User: What is the target, and where does the antibody sit on it?

Expert: The target is the flagellar protein FlbT from Rhodobacterales, possibly a single domain of it. The site spans helices, strands and nearby loops. Every structure and binding outcome discussed here comes from computation, not measurement.

User: Here is the target sequence: MALNLTLKPFERIIVNGCLMRNGGRKSTITVETRADIIRETDLLSPGAATTPVTAAYFLIQSALIDAEGRDKAVKAAQERLAALVGAFSAEMSGHVFEAANNVSRGEYFTALRNLRPLMAREAELLGTAEGERA

And here is the starting antibody Fv: VH: QVQLQESGAGLVKPSETLSLTCGVAGGSILVAYWSWIRQPPGKGLEWIGEIIPLISTYYNPSLKSRVTISVDTSKSQFSLKLSSVTAADTAVYYCARDNNLLLPGGYFAYWGQGTLVTVSS VL: DIQMTQSPSILSASVGDRVTITCRASQSIYGYLAWYQQKPGKAPTLVIYDASKLQSGVPSRFSGTESGTEFTLTISSLQPDDFATYYCQQYYSKPFTFGQGTKLEIK

Co-folded model of the target and the binder:
């Protein structure tokens, strides 16, 4: 199935490991075949990783983007993922195992996607706690 | 939200080692890119280097033989050491957090207040 | 190293003026450029990142543009709070380097 990507002026994306930058106008690109796509919104801002899951996400993201630091980022990410295994339900822990497996295989894009459900769950729980205190 | 504070001796003798610490509050030190930047009085800014905790360090080649940046995650601190200092190393020293959302990082939305280090006999 | 050259070094202007500060990179930097404002005795503060993106909390009178290796910071209607020194900075390649600064003074 084709995928339409709408890009803001000068927005950056990664397509199959290739970093690309849009021109100065809003544009739409149709991706007609399968591709591994990471958008700016898929990247965690530095310092936004204030929870166990976002810390693991940031380390895997770092393995993707920093070739010189990749091996150390992978090691640190696996340590963080191991610590997450006991923290979630059996269903959610499956995402942790998938992420760890993909990190071991160098499939960093897929590992980031494996963590999205856990990040969403954490955000819900934190949003509920923040709302109750406010 | 994140708060950075430099600390260390404000006076260092020539040929000795300048040593500074940046305390990080209001956020995790592990999950960001941290830099040291300096500014000689009345002059411009010079990037010294960065540390990505548990991953890598990168130094300005002009300083790399004399500079060490390290992190202590248990104390939520990162540090700068600059050896064999001269009067040319007199500057306000800033710690900063890299805020780039895309690769590679290198721009800074969060800065410490800065601390003046004077190299003098 | 990538050299960043700012002009002018000093710019005198009045409240309400439109001003433009220019920064030129010694090679292509593909939009990896930030602008900072610095007041005396204070740390720099981020104004623009990615050449044209406005940092959160920065007034909309600030804008940035790029054309090749030339970058501009524009303030559309100067306010008293805008008198400061401005620096550009490239972050395309390490070492990250800053322009020499432009001091924006009240006329």
């Amino acid at each position: 199935m084709a995928l339409n990507l709408t890009l803001k002026p000068f927005e950056r994306i990664i397509v199959n490991g290739c970093l690309m930058r849009n021109g100065g106008r809003k544009s739409t690109i149709t991706v007609e075949t399968r591709a591994d796509i990471i958008r700016e919104t898929d990247l965690l801002s530095p310092g936004a990783a204030t929870t166990p899951v976002t810390a693991a996400y940031f380390l895997i993201q770092s393995a993707l983007i920093d070739a010189e630091g990749r091996d150390k980022a992978v090691k640190a990410a696996q340590e963080r993922l191991a610590a997450l295994v006991g923290a979630f339900s059996a269903e959610m822990s499956g995402h942790v195992f998938e992420a760890a497996n993909n990190v071991s295989r160098g499939e960093y894009f897929t590992a980031l996607r494996n963590l999205r459900p856990l990040m969403a769950r954490e955000a819900e729980l934190l949003g509920t706690a923040e709302g109750e205190r406010a | 939200q994140v708060q950075l504070q430099e600390s260390g001796a404000g006076l260092v003798k020539p040929s000795e080692t300048l040593s500074l610490t940046c305390g990080v509050a209001g956020g995790s030190i592990l999950v960001a890119y941290w830099s040291w930047i300096r500014q000689p009085p009345g002059k411009g800014l010079e990037w010294i280097g960065e540390i990505i905790p548990l991953i890598s360090t990168y130094y300005n080649p002009s300083l790399k033989s004399r500079v060490t940046i390290s992190v202590d995650t248990s104390k939520s601190q990162f540090s700068l050491k600059l050896s064999s200092v001269t009067a040319a190393d007199t500057a306000v020293y800033y710690c900063a957090r890299d805020n780039n959302l895309l690769l590679p990082g290198g721009y800074f939305a969060y800065w410490g207040q800065g601390t003046l280090v004077t190299v003098s006999s | 190293d990538i050299q960043m050259t700012q002009s002018p070094s000093i710019l005198s202007a009045s409240v309400g003026d439109r001003v433009t500060i220019t920064c030129r990179a010694s090679q292509s930097i593909y939009g990896y450029l930030a602008w900072y404002q610095q007041k005396p005795g204070k740390a720099p503060t981020l104004v623009i990142y990615d050449a044209s993106k406005l940092q959160s909390g920065v007034p909309s009178r600030f804008s940035g543009t790029e054309s090749g290796t030339e970058f501009t910071l524009t303030i559309s209607s100067l306010q008293p709070d805008d008198f400061a020194t401005y620096y550009c900075q490239q972050y395309y390649s390490k070492p990250f380097t800053f322009g020499q600064g432009t001091k924006l003074e009240i006329k």

How are the variants compared?

Expert: Each round applies substitutions to the working design, the best so far, and is judged against it. Antibody residues are marked heavy or light, and all others belong to FlbT. Numbering is sequential along each chain.

User: What happens with heavy leucine 102 to glutamine plus heavy leucine 103 to isoleucine?

Expert: Predicted affinity decreases sharply. In CDR-H3, heavy Leu102 lies against Arg12, Glu40 and Leu43, and heavy Leu103 against Ile65. The variant has no reliable placement. Polar glutamine may suit this partly hydrophobic patch poorly, but the substitutions cannot be judged separately.

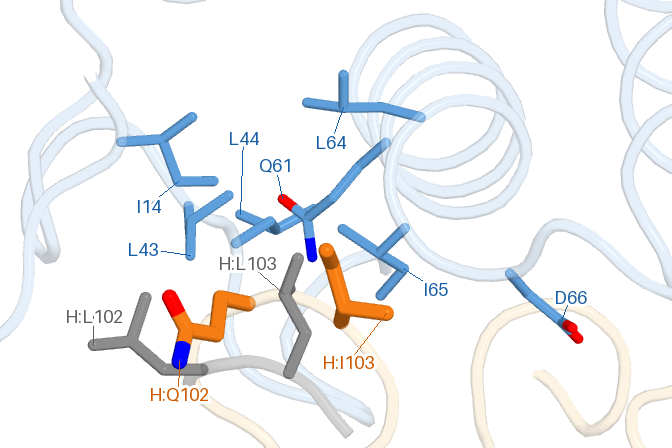
Heavy leucine 102 to glutamine and leucine 103 to isoleucine, overlaid on the earlier pose near Leu43 and Ile65, with old side chains gray, new ones orange and target residues blue. Dashes in these pictures mark polar contacts in a single prediction; the text follows the consensus of the predictions, so the two can differ.

User: And heavy alanine 32 to phenylalanine?

Expert: There is a large decrease in predicted affinity. Heavy Ala32 in CDR-H1 rests on Pro46, whereas the variant's pose is uncertain. The ring probably needs more room than the methyl group occupies.

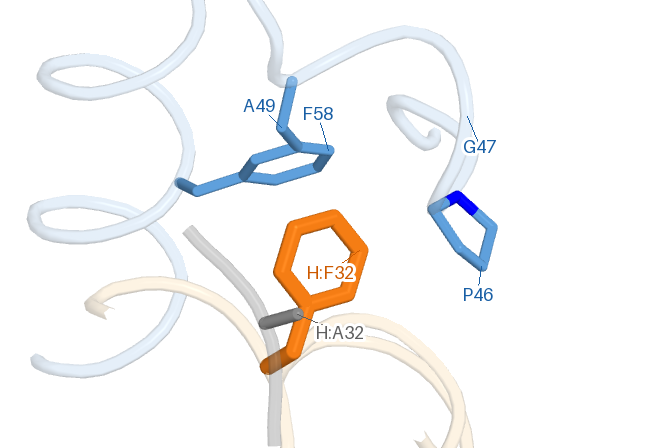
Heavy alanine 32 to phenylalanine, near Pro46 and Phe58.

User: What about heavy tyrosine 58 to asparagine with light glycine 31 to alanine?

Expert: Predicted affinity decreases greatly. Heavy Tyr58 hydrogen-bonds to Asp66 and contacts Glu68, while light Gly31 grazes Arg12 and Arg21. The variant cannot be placed reliably. Asparagine may be too short, the added methyl may crowd the light loop, or both.

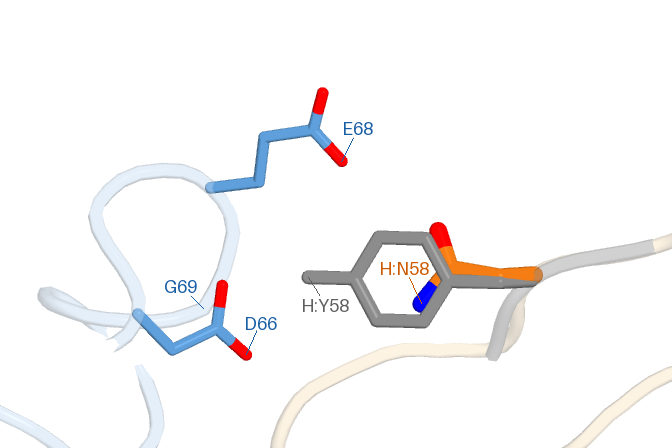
Heavy tyrosine 58 to asparagine, overlaid on the earlier pose beside Asp66 and Glu68.

User: How does heavy leucine 103 to methionine fare?

Expert: Predicted affinity is about the same, so leucine stays. Methionine keeps the Ile65 contact and reaches Asp66, while heavy Val31 loses its backbone hydrogen bond to Gly47. These changes may offset each other.

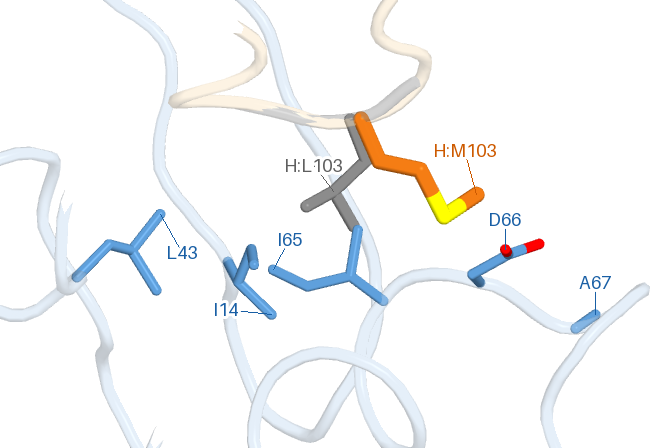
Heavy leucine 103 to methionine, beside Ile65 and Asp66.

User: What follows from heavy isoleucine 52 to tyrosine with heavy serine 56 to glutamine?

Expert: The pair decreases predicted affinity steeply. Both original CDR-H2 residues only brush Asp66, and no dependable pose emerges for their replacements. Crowding by either larger side chain is plausible.

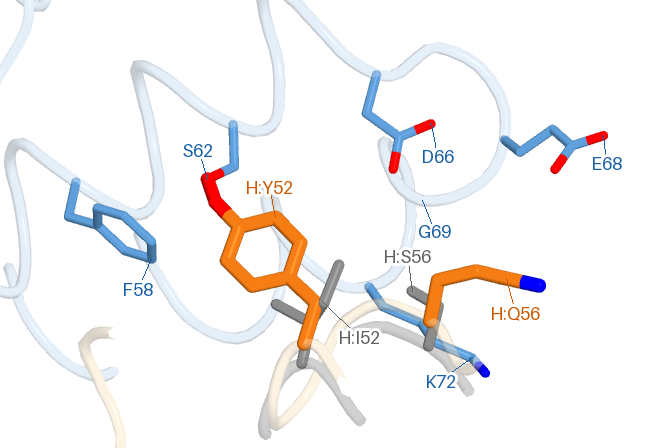
Heavy isoleucine 52 to tyrosine and serine 56 to glutamine, near Ser62 and Asp66.

User: And heavy serine 56 to threonine?

Expert: Predicted affinity holds roughly level, and serine is retained. A faint contact shifts from Asp66 to Lys72, which heavy Ile55 now also meets, and the heavy Val31 bond to Gly47 disappears. The extra methyl seems to offer no net benefit.

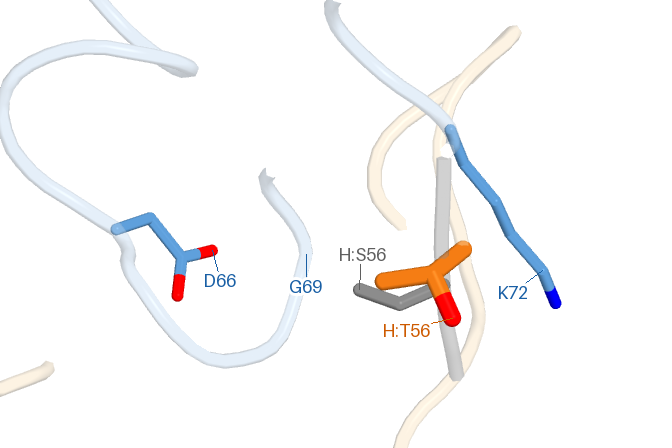
Heavy serine 56 to threonine, near Asp66 and Lys72.

User: What does heavy leucine 102 to phenylalanine do?

Expert: It increases predicted affinity and enters the working design. Heavy Phe102 keeps leucine's contacts with Arg12, Glu40 and Leu43 and adds the strand residues Ile14 and Leu19. The broader ring probably covers this hydrophobic patch more fully.

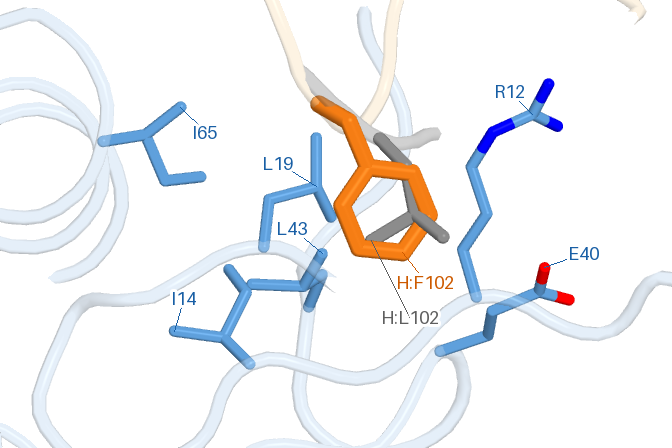
Heavy leucine 102 to phenylalanine, among Ile14, Leu19 and Leu43.

User: What about light tyrosine 30 to threonine with light tyrosine 32 to aspartate?

Expert: Predicted affinity decreases markedly. In CDR-L1, light Tyr30 makes backbone hydrogen bonds with Arg12 and Arg21, while light Tyr32 lies against Arg12 and hydrogen-bonds to it. The variant's placement is unresolved. Aspartate could attract arginine, but that apparently does not compensate for removing both rings.

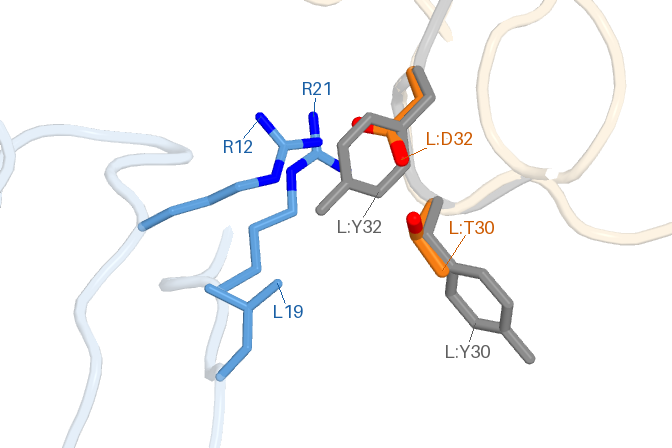
Light tyrosine 30 to threonine and tyrosine 32 to aspartate, overlaid on the earlier pose near Arg12 and Arg21.

User: And light aspartate 50 to glutamate?

Expert: Predicted affinity is essentially unchanged, so aspartate remains. Either acid forms a salt bridge from CDR-L2 to Arg12. Glutamate also approaches the like-charged Glu40, while heavy Tyr33 gains a hydrogen bond to Ser62 and heavy Phe102 loses contact with Ile14. The gains and losses appear to balance.

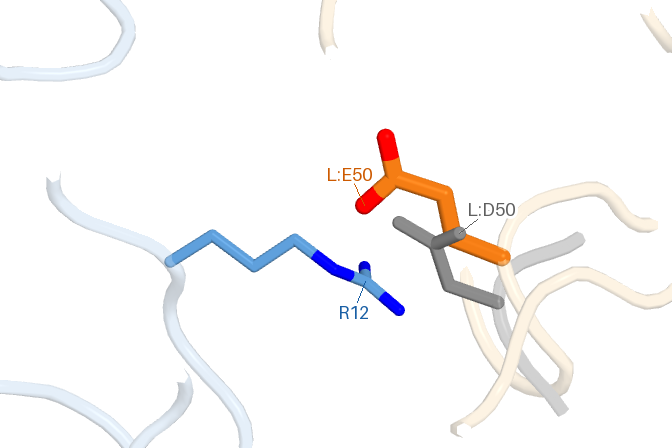
Light aspartate 50 to glutamate, beside Arg12.

User: How does the round with heavy valine 31 to phenylalanine and light tyrosine 32 to phenylalanine go?

Expert: Predicted affinity increases greatly, and both substitutions are carried forward. Heavy Phe31 preserves valine's backbone bond to Gly47 and its contacts with Ala49, Ala55 and Phe58, then extends to the helical residues Leu59 and Arg80. Light Phe32 gives up the hydrogen bond to Arg12 but stays against it, and heavy Ser56 gains a hydrogen bond to Asp66. Fuller packing by heavy Phe31 may contribute, though neither substitution is tested alone.

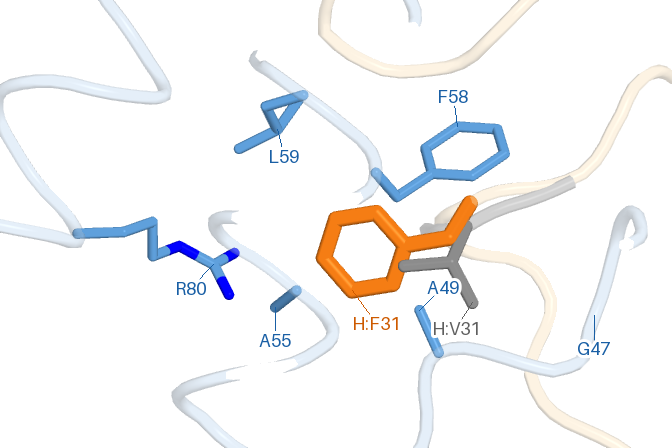
Heavy valine 31 to phenylalanine, near Phe58, Leu59 and Arg80.

User: What about light glycine 31 to aspartate with light serine 52 to tyrosine?

Expert: Together they decrease predicted affinity sharply. The original residues hardly reach the target, whereas light Asp31 forms a salt bridge with Arg21 and light Tyr52 leans on Phe10. However, light Tyr30 loses its backbone bond to Arg12, and heavy Leu103 replaces heavy Pro104 against Asp66. The new contacts may come at the cost of disturbing the loops.

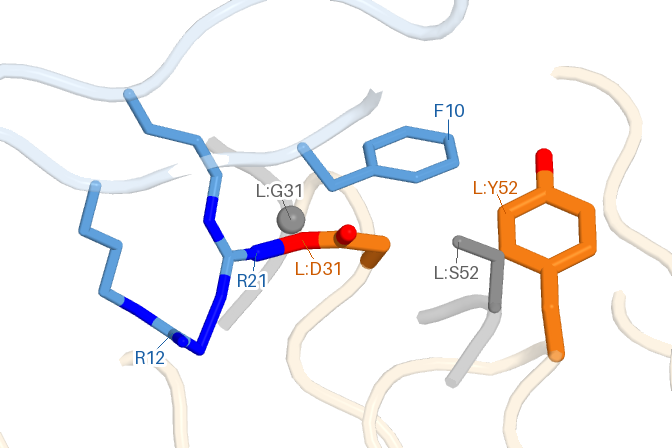
Light glycine 31 to aspartate and serine 52 to tyrosine, near Phe10, Arg12 and Arg21.

User: And heavy phenylalanine 102 to leucine?

Expert: A large decrease in predicted affinity follows. Leucine touches the same residues as the ring here, so its contacts alone do not explain this. Elsewhere, heavy Tyr33 loses Pro46 and heavy Leu101 loses Glu40, although light Lys53 gains a salt bridge to Glu40. As in the earlier round, phenylalanine may fill the space better.

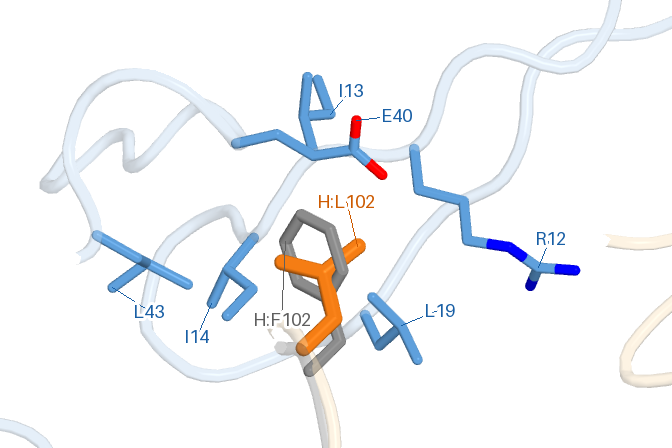
Heavy phenylalanine 102 to leucine, among Ile14, Leu19 and Leu43.

User: What comes of heavy arginine 97 to valine with heavy proline 104 to methionine?

Expert: Predicted affinity decreases. Heavy Arg97 skims Pro46 and Gly47, while valine makes no consistent contact. Heavy Met104 keeps proline's contact with Asp66 and adds Ile65. The contacts give no clear cause, but either original residue might help shape CDR-H3.

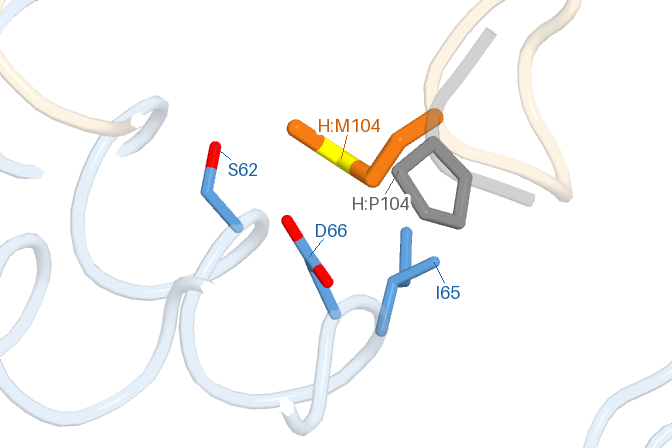
Heavy proline 104 to methionine, beside Ile65 and Asp66.

User: How about heavy phenylalanine 31 to tyrosine?

Expert: Predicted affinity increases, and the working design takes on heavy Tyr31. The Gly47 backbone bond and the contacts with Ala49, Ala55, Phe58 and Leu59 persist, while packing against Arg80 becomes a hydrogen bond. The hydroxyl likely supplies a polar partner at the edge of a hydrophobic surface.

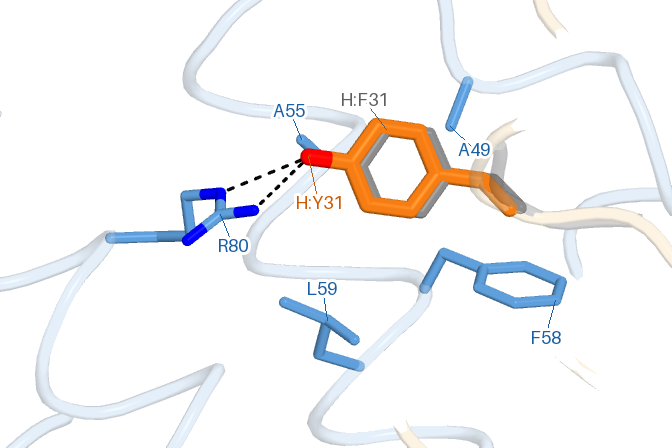
Heavy phenylalanine 31 to tyrosine, near Phe58, Leu59 and Arg80.

User: And heavy tyrosine 58 to asparagine with heavy leucine 101 to tyrosine?

Expert: This round decreases predicted affinity greatly. Heavy Asn58 loses the Asp66 hydrogen bond and only grazes Glu68. Heavy Tyr101 keeps Glu40 and Ser45 but trades Leu43 for Leu44 and Pro46. Both rounds containing heavy Asn58 fare badly, suggesting that heavy Tyr58 matters, though neither isolates it.

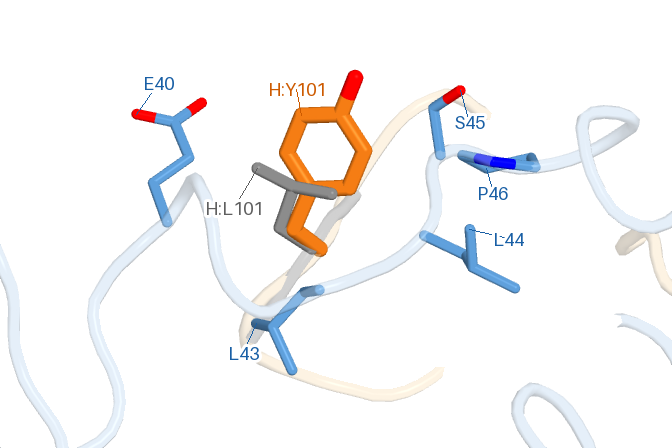
Heavy leucine 101 to tyrosine, near Leu43, Leu44 and Pro46.

User: What does light serine 52 to aspartate do?

Expert: Predicted affinity decreases steeply. Both side chains make only glancing contact with Phe10, which leaves the result unexplained. An extra negative charge near light Asp50 may be unfavorable.

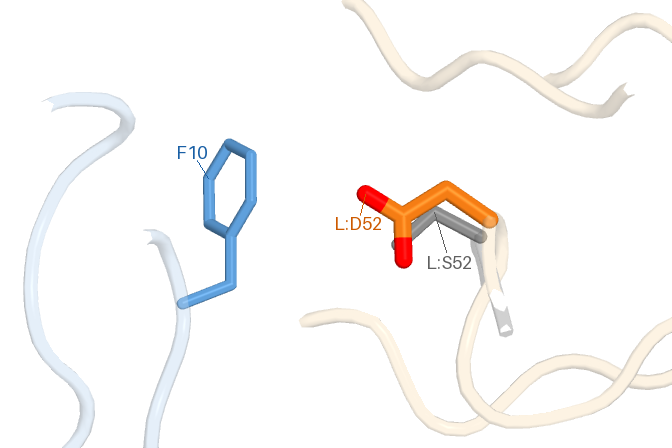
Light serine 52 to aspartate, beside Phe10.

User: Which design ranks best overall?

Expert: It combines heavy valine 31 to tyrosine, heavy leucine 102 to phenylalanine and light tyrosine 32 to phenylalanine. Its predicted affinity is far above the start's, and its interface is modelled with confidence.

Its sequence is: VH: QVQLQESGAGLVKPSETLSLTCGVAGGSILYAYWSWIRQPPGKGLEWIGEIIPLISTYYNPSLKSRVTISVDTSKSQFSLKLSSVTAADTAVYYCARDNNLFLPGGYFAYWGQGTLVTVSS VL: DIQMTQSPSILSASVGDRVTITCRASQSIYGFLAWYQQKPGKAPTLVIYDASKLQSGVPSRFSGTESGTEFTLTISSLQPDDFATYYCQQYYSKPFTFGQGTKLEIK

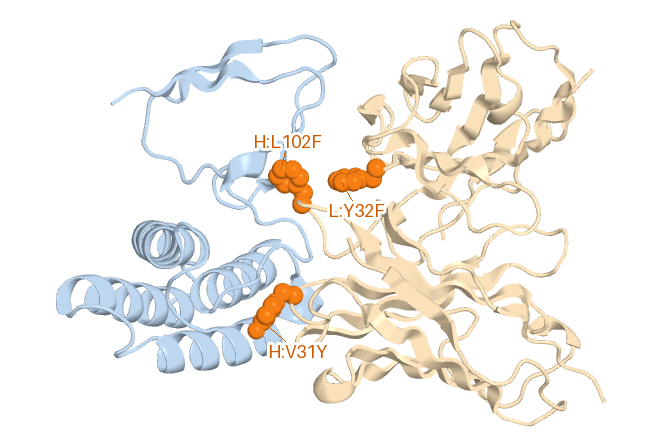
The final complex, with FlbT pale blue, the antibody pale orange and side chains that differ from the start as orange spheres.

User: What does this target want from a binder?

Expert: The predictions favor aromatic side chains on two patches: tyrosine at heavy 31, covering Ala55, Phe58 and Leu59 while bonding to Arg80, and phenylalanine at heavy 102, against Ile14, Leu19 and Leu43. Around Arg12, the favored designs keep light Tyr30, a ring at light 32 and either acid at light 50. They also retain heavy Tyr58 at Asp66 and leucine at heavy 103, where methionine is tolerated. Salt bridges from light Lys53 to Glu40 and light Glu66 to Arg21 are present but untested.

The predictions argue against a bulky ring at heavy 32 and aspartate at light 52. Less certainly, since the evidence comes from paired substitutions, they favor keeping glycine at light 31, preserving heavy Arg97 and Pro104, and avoiding much larger side chains at heavy 52 and 56.